The target is a DUF86 domain-containing protein from Cellulomonas, or possibly one domain of it.

Target sequence: MTRTPVHHVEDALEHLGVVRSHLDHVPTQAGLALDAVCMRLSAAIESIGRLPGPMRDAVCSGKWDRARGLRNRLVHGYESVEPAEVLRALERELDPLERGLHDAATPS

Starting binder: PVSEEEKQEAIERMKAEVKKYAEEKKNAKSEEEKDAVSDRAFDYWKEEAKKNELTPEQAIEVLFFQVKVMRRN

This is the structural model for those sequences.
């Protein structure tokens, strides 16, 4: 396994760490926090998309198409994505996604 | 029209109710049941935010709190 895939995993984890921080610390400026979350989530999904297909699919628990679709909508316009959609997705998927990335970063 | 005081009371009531949803999710026996609890919590949030005329900022604030407590379960 090359250092390039691990680099993409580490980049995704860094972005998701910022997302997690906003979720764990209820923001005083919720609108700004949501913007930051959307930007970081989009960047994390982009990094995941650069992984080899089997690794990417394992990290996403088979839901890569959904993650890609969300990222594409975020990039093409915030107004096409409801706040509830982003935060609802994170409520269910942030922890599994981070676990998958951590597993991918750790040689077996 | 809903006053700012009434909105703040609603926000506190919503946060309290979300903690009950989080406990229900924690005790659910299957992923399908957990998803159903999450769906009901999001429906509750949407309806109460509209009913109490919360601003987008206020509604998003509550939703961040909701995700924080629901995600841990």
């Amino acid at each position: 396994m090359t250092r390039t895939p691990v680099h993409h995993v580490e980049d995704a984890l860094e972005h998701l760490g910022v997302v997690r921080s906003h979720l764990d610390h209820v923001p005083t400026q919720a609108g700004l926090a949501l913007d930051a979350v959307c930007m970081r989530l989009s960047a994390a999904i982009e990094s995941i998309g650069r992984l080899p297909g089997p690794m990417r699919d394992a990290v996403c628990s088979g839901k890569w198409d959904r993650a890609r679709g969300l990222r594409n909508r975020l990039v093409h316009g915030y107004e096409s994505v409801e706040p509830a959609e982003v935060l609802r997705a994170l409520e269910r998927e942030l922890d599994p996604l981070e676990r998958g990335l951590h597993d991918a970063a750790t040689p077996s | 029209p809903v006053s700012e005081e009434e909105k703040q009371e609603a926000i506190e009531r919503m946060k309290a109710e979300v903690k009950k949803y989080a406990e229900e999710k924690k005790n659910a026996k299957s992923e399908e049941e957990k998803d159903a609890v999450s769906d009901r919590a999001f429906d509750y949030w949407k309806e109460e935010a509209k009913k109490n005329e919360l601003t987008p900022e206020q509604a998003i604030e509550v939703l961040f709190f909701q995700v924080k407590v629901m995600r841990r379960n």

All structures and effects here are computed, with each outcome decided by a score for the modelled interface and none by experiment.

The first mutant is K68R, on the binder's third helix, where the lysine rests against target D24. Predicted binding is essentially unchanged, and the starting binder remains the reference, the best design so far. Arginine makes the same contact, as suits an exchange of one long, positive side chain for another.

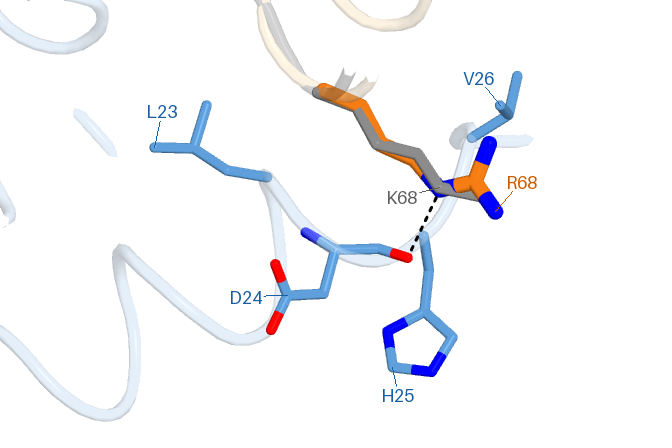
K68R near target D24 and V26, with the old side chain in gray, the new one in orange and target residues in blue. These views use one predicted model apiece and draw its polar contacts as dashes; the description keeps to bonds found in a majority of the models.

F64P replaces a third-helix phenylalanine that nestles among target H22, L23, P27, A33, L34, V37 and L87. The swap is predicted to weaken binding greatly. The mutant cannot be placed on the target with confidence. Proline probably both leaves this mostly hydrophobic pocket empty and disrupts the helix.

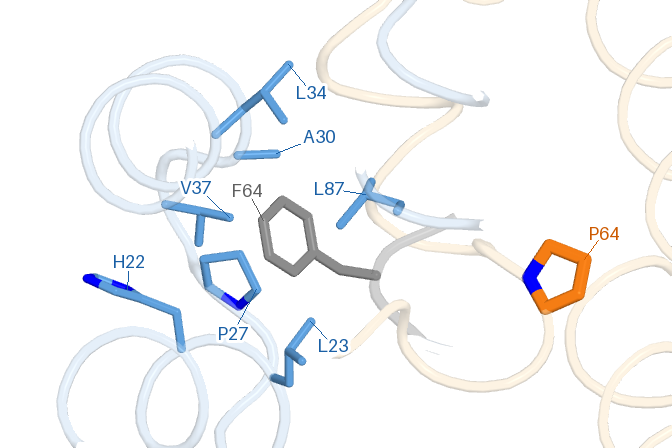
F64P laid onto the reference pose, among target L23, P27, L34 and L87.

R72P changes a residue in the binder's C-terminal tail that has no lasting contact with the target. This mutant is predicted to bind better and becomes the reference. Proline makes no lasting contact either, and binder F65 loses touch with target V26, so the contacts do not explain the gain. A stiffer tail is one possibility.

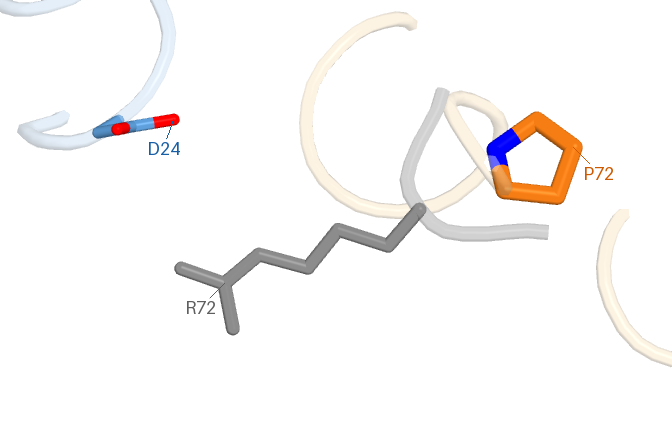
R72P, shown with target D24.

I60L alters a third-helix residue lying against target A30, L34 and P83. The score shows no real difference, and I60 stays. Leucine meets the same partners, while binder F64 trades target H22 for A30 and binder F65 regains target V26. This nonpolar patch seems indifferent to where the side chain branches.

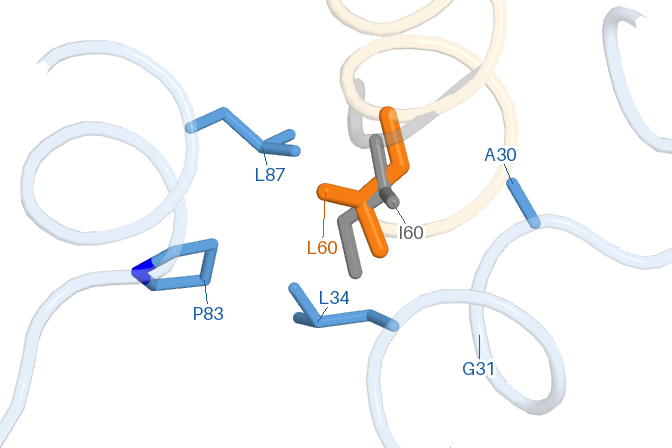
I60L beside target A30, L34 and P83.

F64D puts aspartate in place of the ring that fills the pocket around target L23, L34 and L87. The mutant is far inferior by the score. No reliable binding pose emerges, likely because a short, charged group cannot fill the pocket and is costly to bury there.

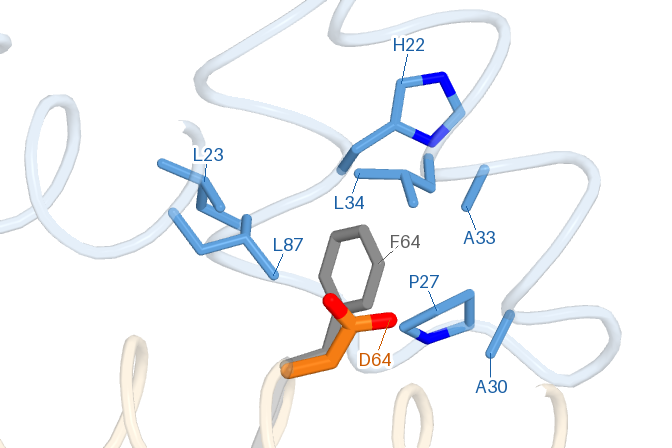
F64D laid onto the reference pose, with target L23, A33, L34 and L87.

On the binder's second helix, F42R replaces a ring that leans on target A84 and R88. This is expected to hurt binding. Arginine keeps the contact with target A84 but not R88, and binder M70 parts from target E91. A ring can lie along an arginine side chain, whereas another positive charge may be repelled by it.

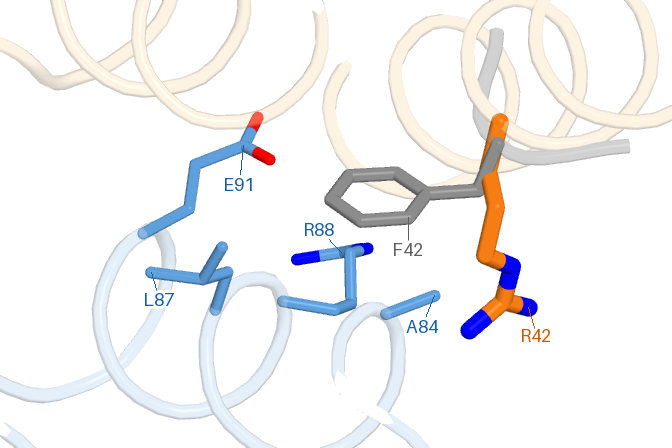
F42R next to target A84 and R88.

K25V removes the first-helix lysine that forms a salt bridge with target E91. Predicted binding is much weaker. Valine has no stable contact with the target. Binder Q66 picks up a hydrogen bond to target E91, but binder F64 slips from target H22 and V37, and binder I60 exchanges target L34 for L87. Losing the charge pair appears to unsettle the hydrophobic packing as well.

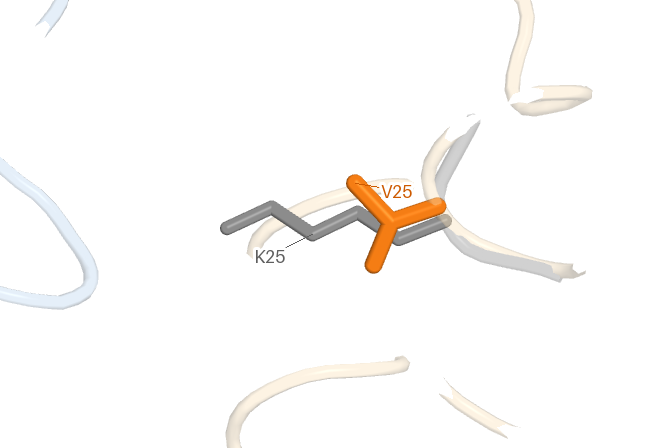
K25V with the old binder laid onto the new pose, where no target residue is near enough to draw.

L63H swaps a third-helix leucine that sits against target A84 and L87. It is predicted to impair binding severely. Histidine touches the same residues, and binder F65 and K68 even add contacts with target V26 and the D24 backbone, respectively. The contacts alone do not account for the drop, but a polar ring may be a poor match for this nonpolar surface.

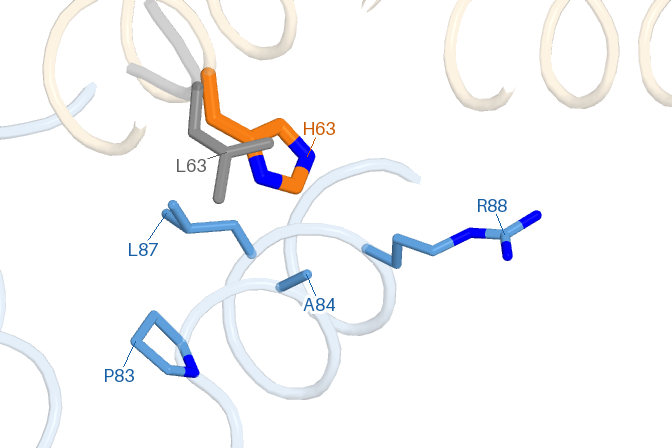
L63H against target P83, A84 and L87.

F64V puts a small, branched hydrophobic residue where phenylalanine spans the pocket from target H22 and P27 to L87. The mutant is predicted to bind far worse. Valine reaches only target L87, and the binder shifts, breaking the hydrogen bonds from its E57 to the backbone of target A30 and G31. New salt bridges, from binder E31 to target R99 and binder D35 to target K63, do not compensate. Hydrophobicity without bulk seems insufficient.

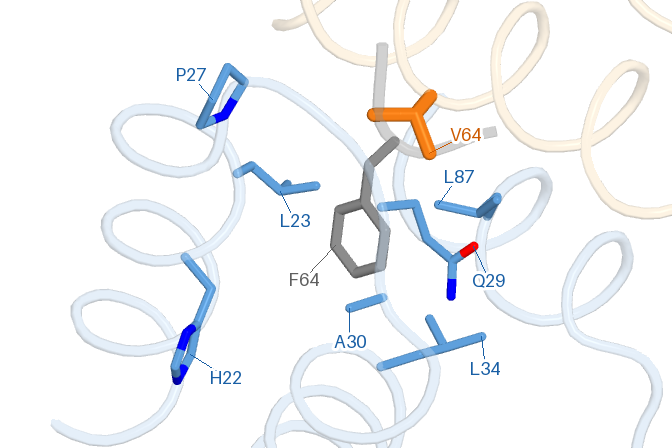
F64V among target L23, P27, L34 and L87.

I60F brings an aromatic ring to the position that contacts target A30, L34 and P83. Predicted binding holds about level, so the reference is unchanged. The ring keeps target L34 and P83 and exchanges A30 for A84. With the I60L result, this suggests a site that accommodates various large hydrophobic shapes.

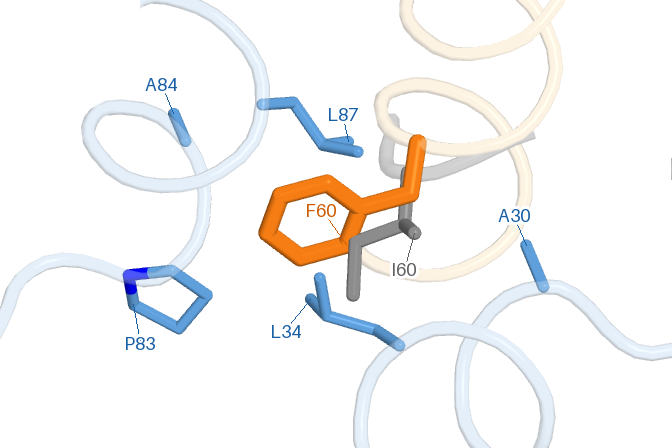
I60F with target A30, L34, P83 and A84.

D35G deletes a second-helix side chain that pairs with target R92. The effect on the score is negligible, and the swap is not kept. Glycine hydrogen-bonds to target R92 through its backbone, while binder I60 loses target P83. The salt bridge appears dispensable, perhaps because the backbone bond partly stands in for it.

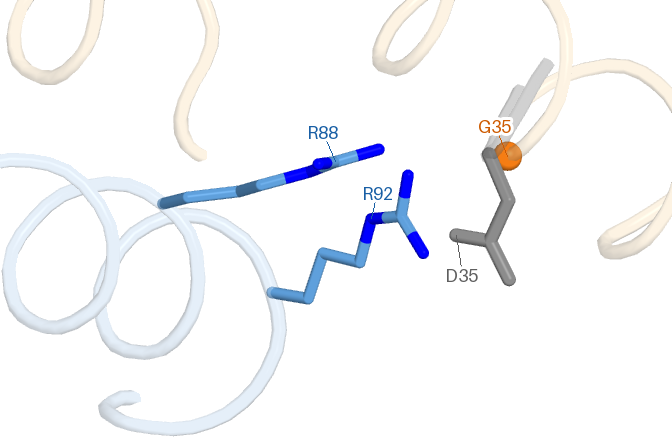
D35G near target R88 and R92.

E57A shortens a third-helix glutamate that rests on target A30 and hydrogen-bonds to the backbone of target A30 and G31. The swap is predicted to weaken binding. Alanine only grazes target A30 and has no side-chain group to form those bonds, which probably fasten this end of the interface.

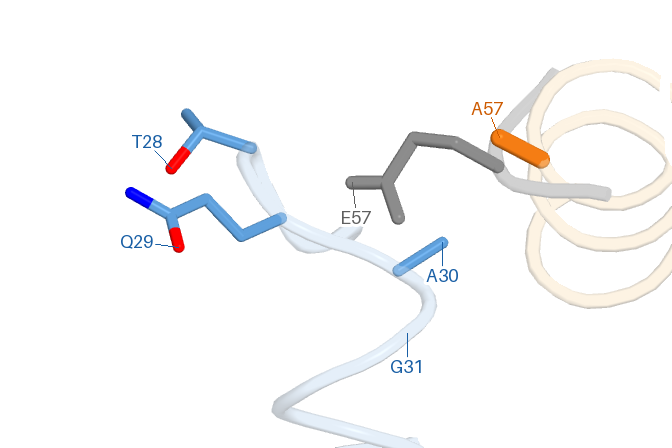
E57A beside target Q29, A30 and G31.

E31R reverses the charge of a second-helix residue with no persistent target contact. The mutant scores about the same as the reference, which stands. Arginine forms a salt bridge with target E93 but also comes close to the positive target K63, so attraction and repulsion may cancel.

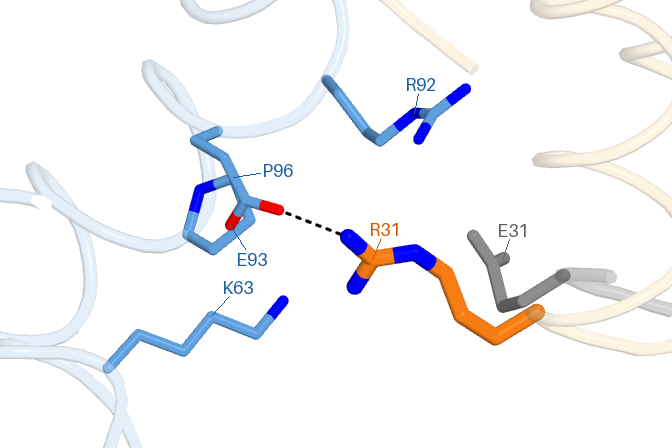
E31R near target K63, R92 and E93.

E31Q instead neutralizes that same unengaged glutamate. It is expected neither to help nor to hurt, and E31 is retained. Glutamine also finds no regular partner, while binder D35 trades its salt bridge to target R92 for a backbone hydrogen bond. Charge at binder position 31 seems to matter little.

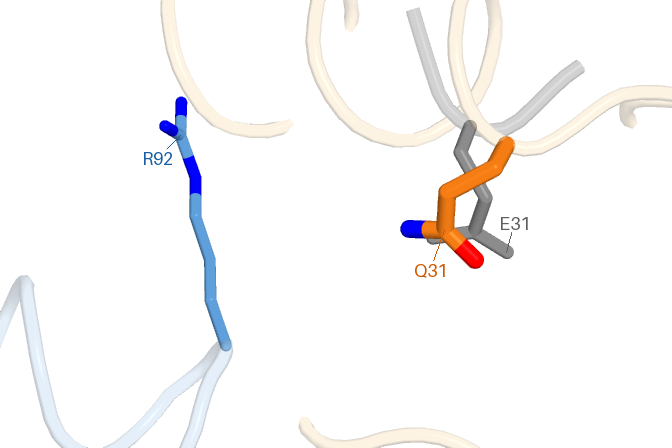
E31Q, shown with target R92.

K25L puts leucine in place of the lysine paired with target E91. The result is inferior by the score, though less so than K25V. Leucine merely brushes target E91, and a new salt bridge from binder E31 to target R92 does not make up the loss. Both hydrophobic replacements point to a need for the positive charge, with leucine's greater length perhaps softening the cost.

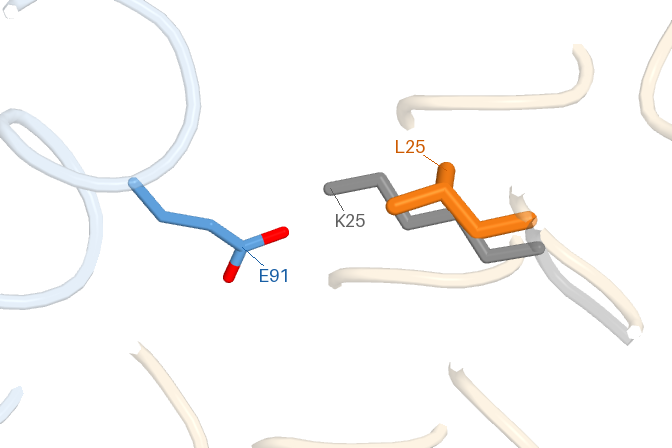
K25L facing target E91.

S38H enlarges a second-helix serine that hydrogen-bonds to target E91. This mutant is predicted to bind worse. Histidine keeps the bond and adds packing against target E91 and R92, but the salt bridge from binder K25 to target E91 disappears. The ring likely crowds out an interaction worth more than those it adds.

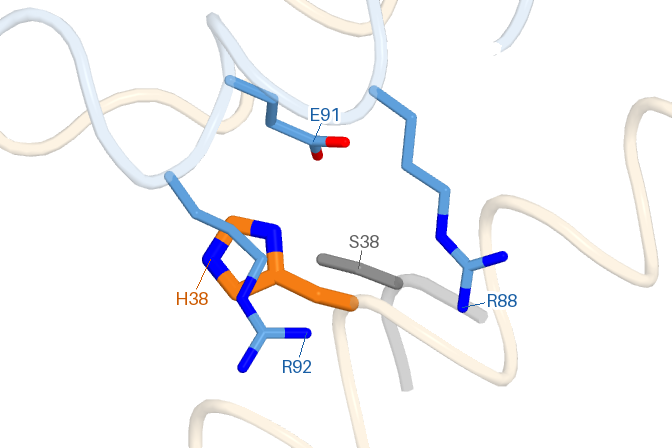
S38H among target R88, E91 and R92.

F64L substitutes leucine for the phenylalanine seated between target L23, P27, L34 and L87. The swap is predicted to impair binding sharply. Like valine, leucine retains only target L87, the binder moves, and its E57 lets go of target A30 and G31. Even a sizeable aliphatic side chain apparently lacks the reach and flat shape this pocket favors.

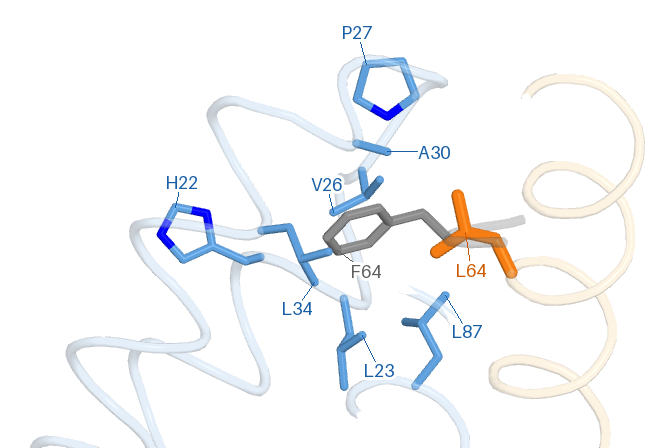
F64L with target H22, L23, P27, L34 and L87.

D39L replaces the second-helix aspartate that forms a salt bridge with target R88. It is expected to hurt binding badly. The prediction no longer settles on a trustworthy pose. Leucine cannot balance the arginine's charge, which suggests that this pair, unlike the one at binder D35, helps hold the complex in place.

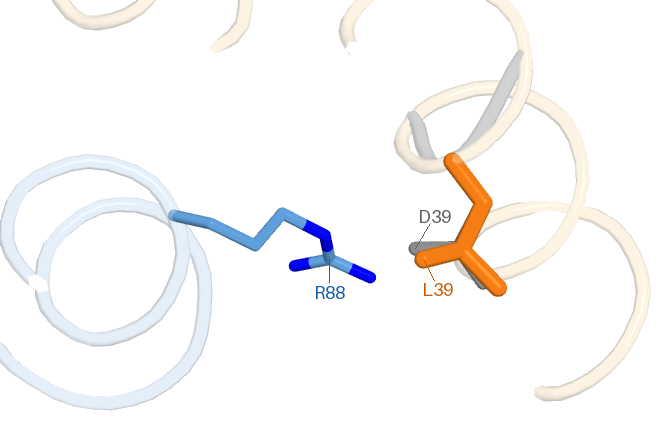
D39L laid onto the reference pose, beside target R88.

P56R changes a proline near the start of the binder's third helix that stays largely clear of the target. The swap is predicted to improve binding and is carried forward. Arginine makes only glancing contact with target L34 and P83. Its long side chain may shield the rim of the hydrophobic patch, but such faint contacts leave the reason uncertain.

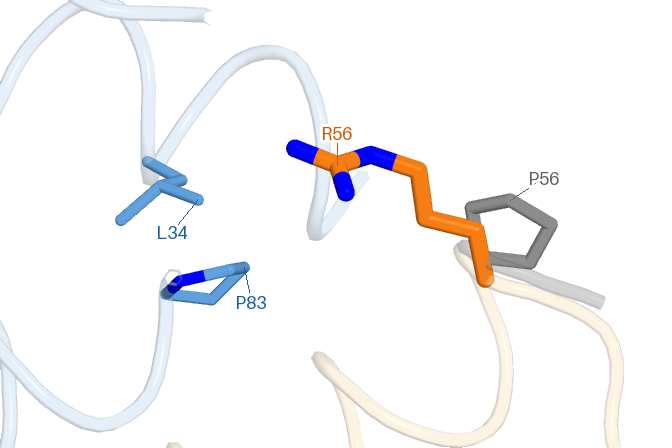
P56R near target L34 and P83.

The best design overall is P56R/R72P, which is predicted to bind far better than the starting binder and has a confidently modelled interface.

Final binder: PVSEEEKQEAIERMKAEVKKYAEEKKNAKSEEEKDAVSDRAFDYWKEEAKKNELTREQAIEVLFFQVKVMRPN

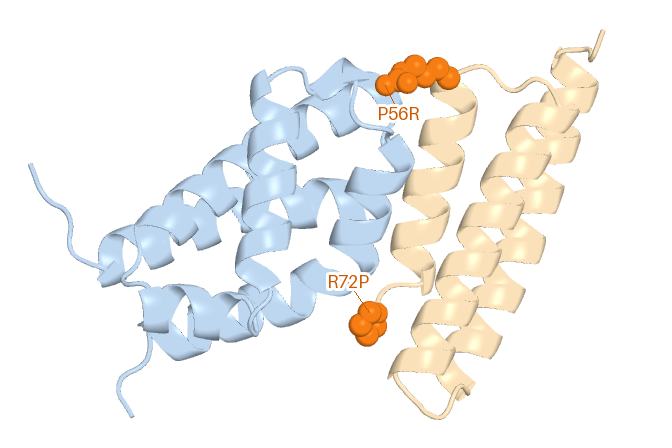
The final complex, with the target in pale blue, the binder in pale orange and the side chains changed from the start as orange spheres.

Against this target, the predictions favor a large aromatic anchor at binder position 64, filling the pocket around target L23, P27, L34 and L87. Beside it, they favor leucine over histidine at binder 63, while binder 60 accepts isoleucine, leucine or phenylalanine. Glutamate at binder 57 appears to secure one edge through the backbone of target A30 and G31.

On the charged side, the preferred arrangement is binder K25 paired with target E91, a small hydrogen-bonding residue at binder 38 that leaves room for that pair, and binder D39 and F42 against target R88. Binder positions 31, 35 and 68 tolerate the swaps tried. Arginine at binder 56 and proline at binder 72 are favored despite little or no direct contact.

The predictions argue against shrinking the anchor, putting polar groups on the hydrophobic patch, making binder 25 or 39 hydrophobic, and placing arginine at binder 42. They also give little reward for extra contacts gained at the expense of these core interactions.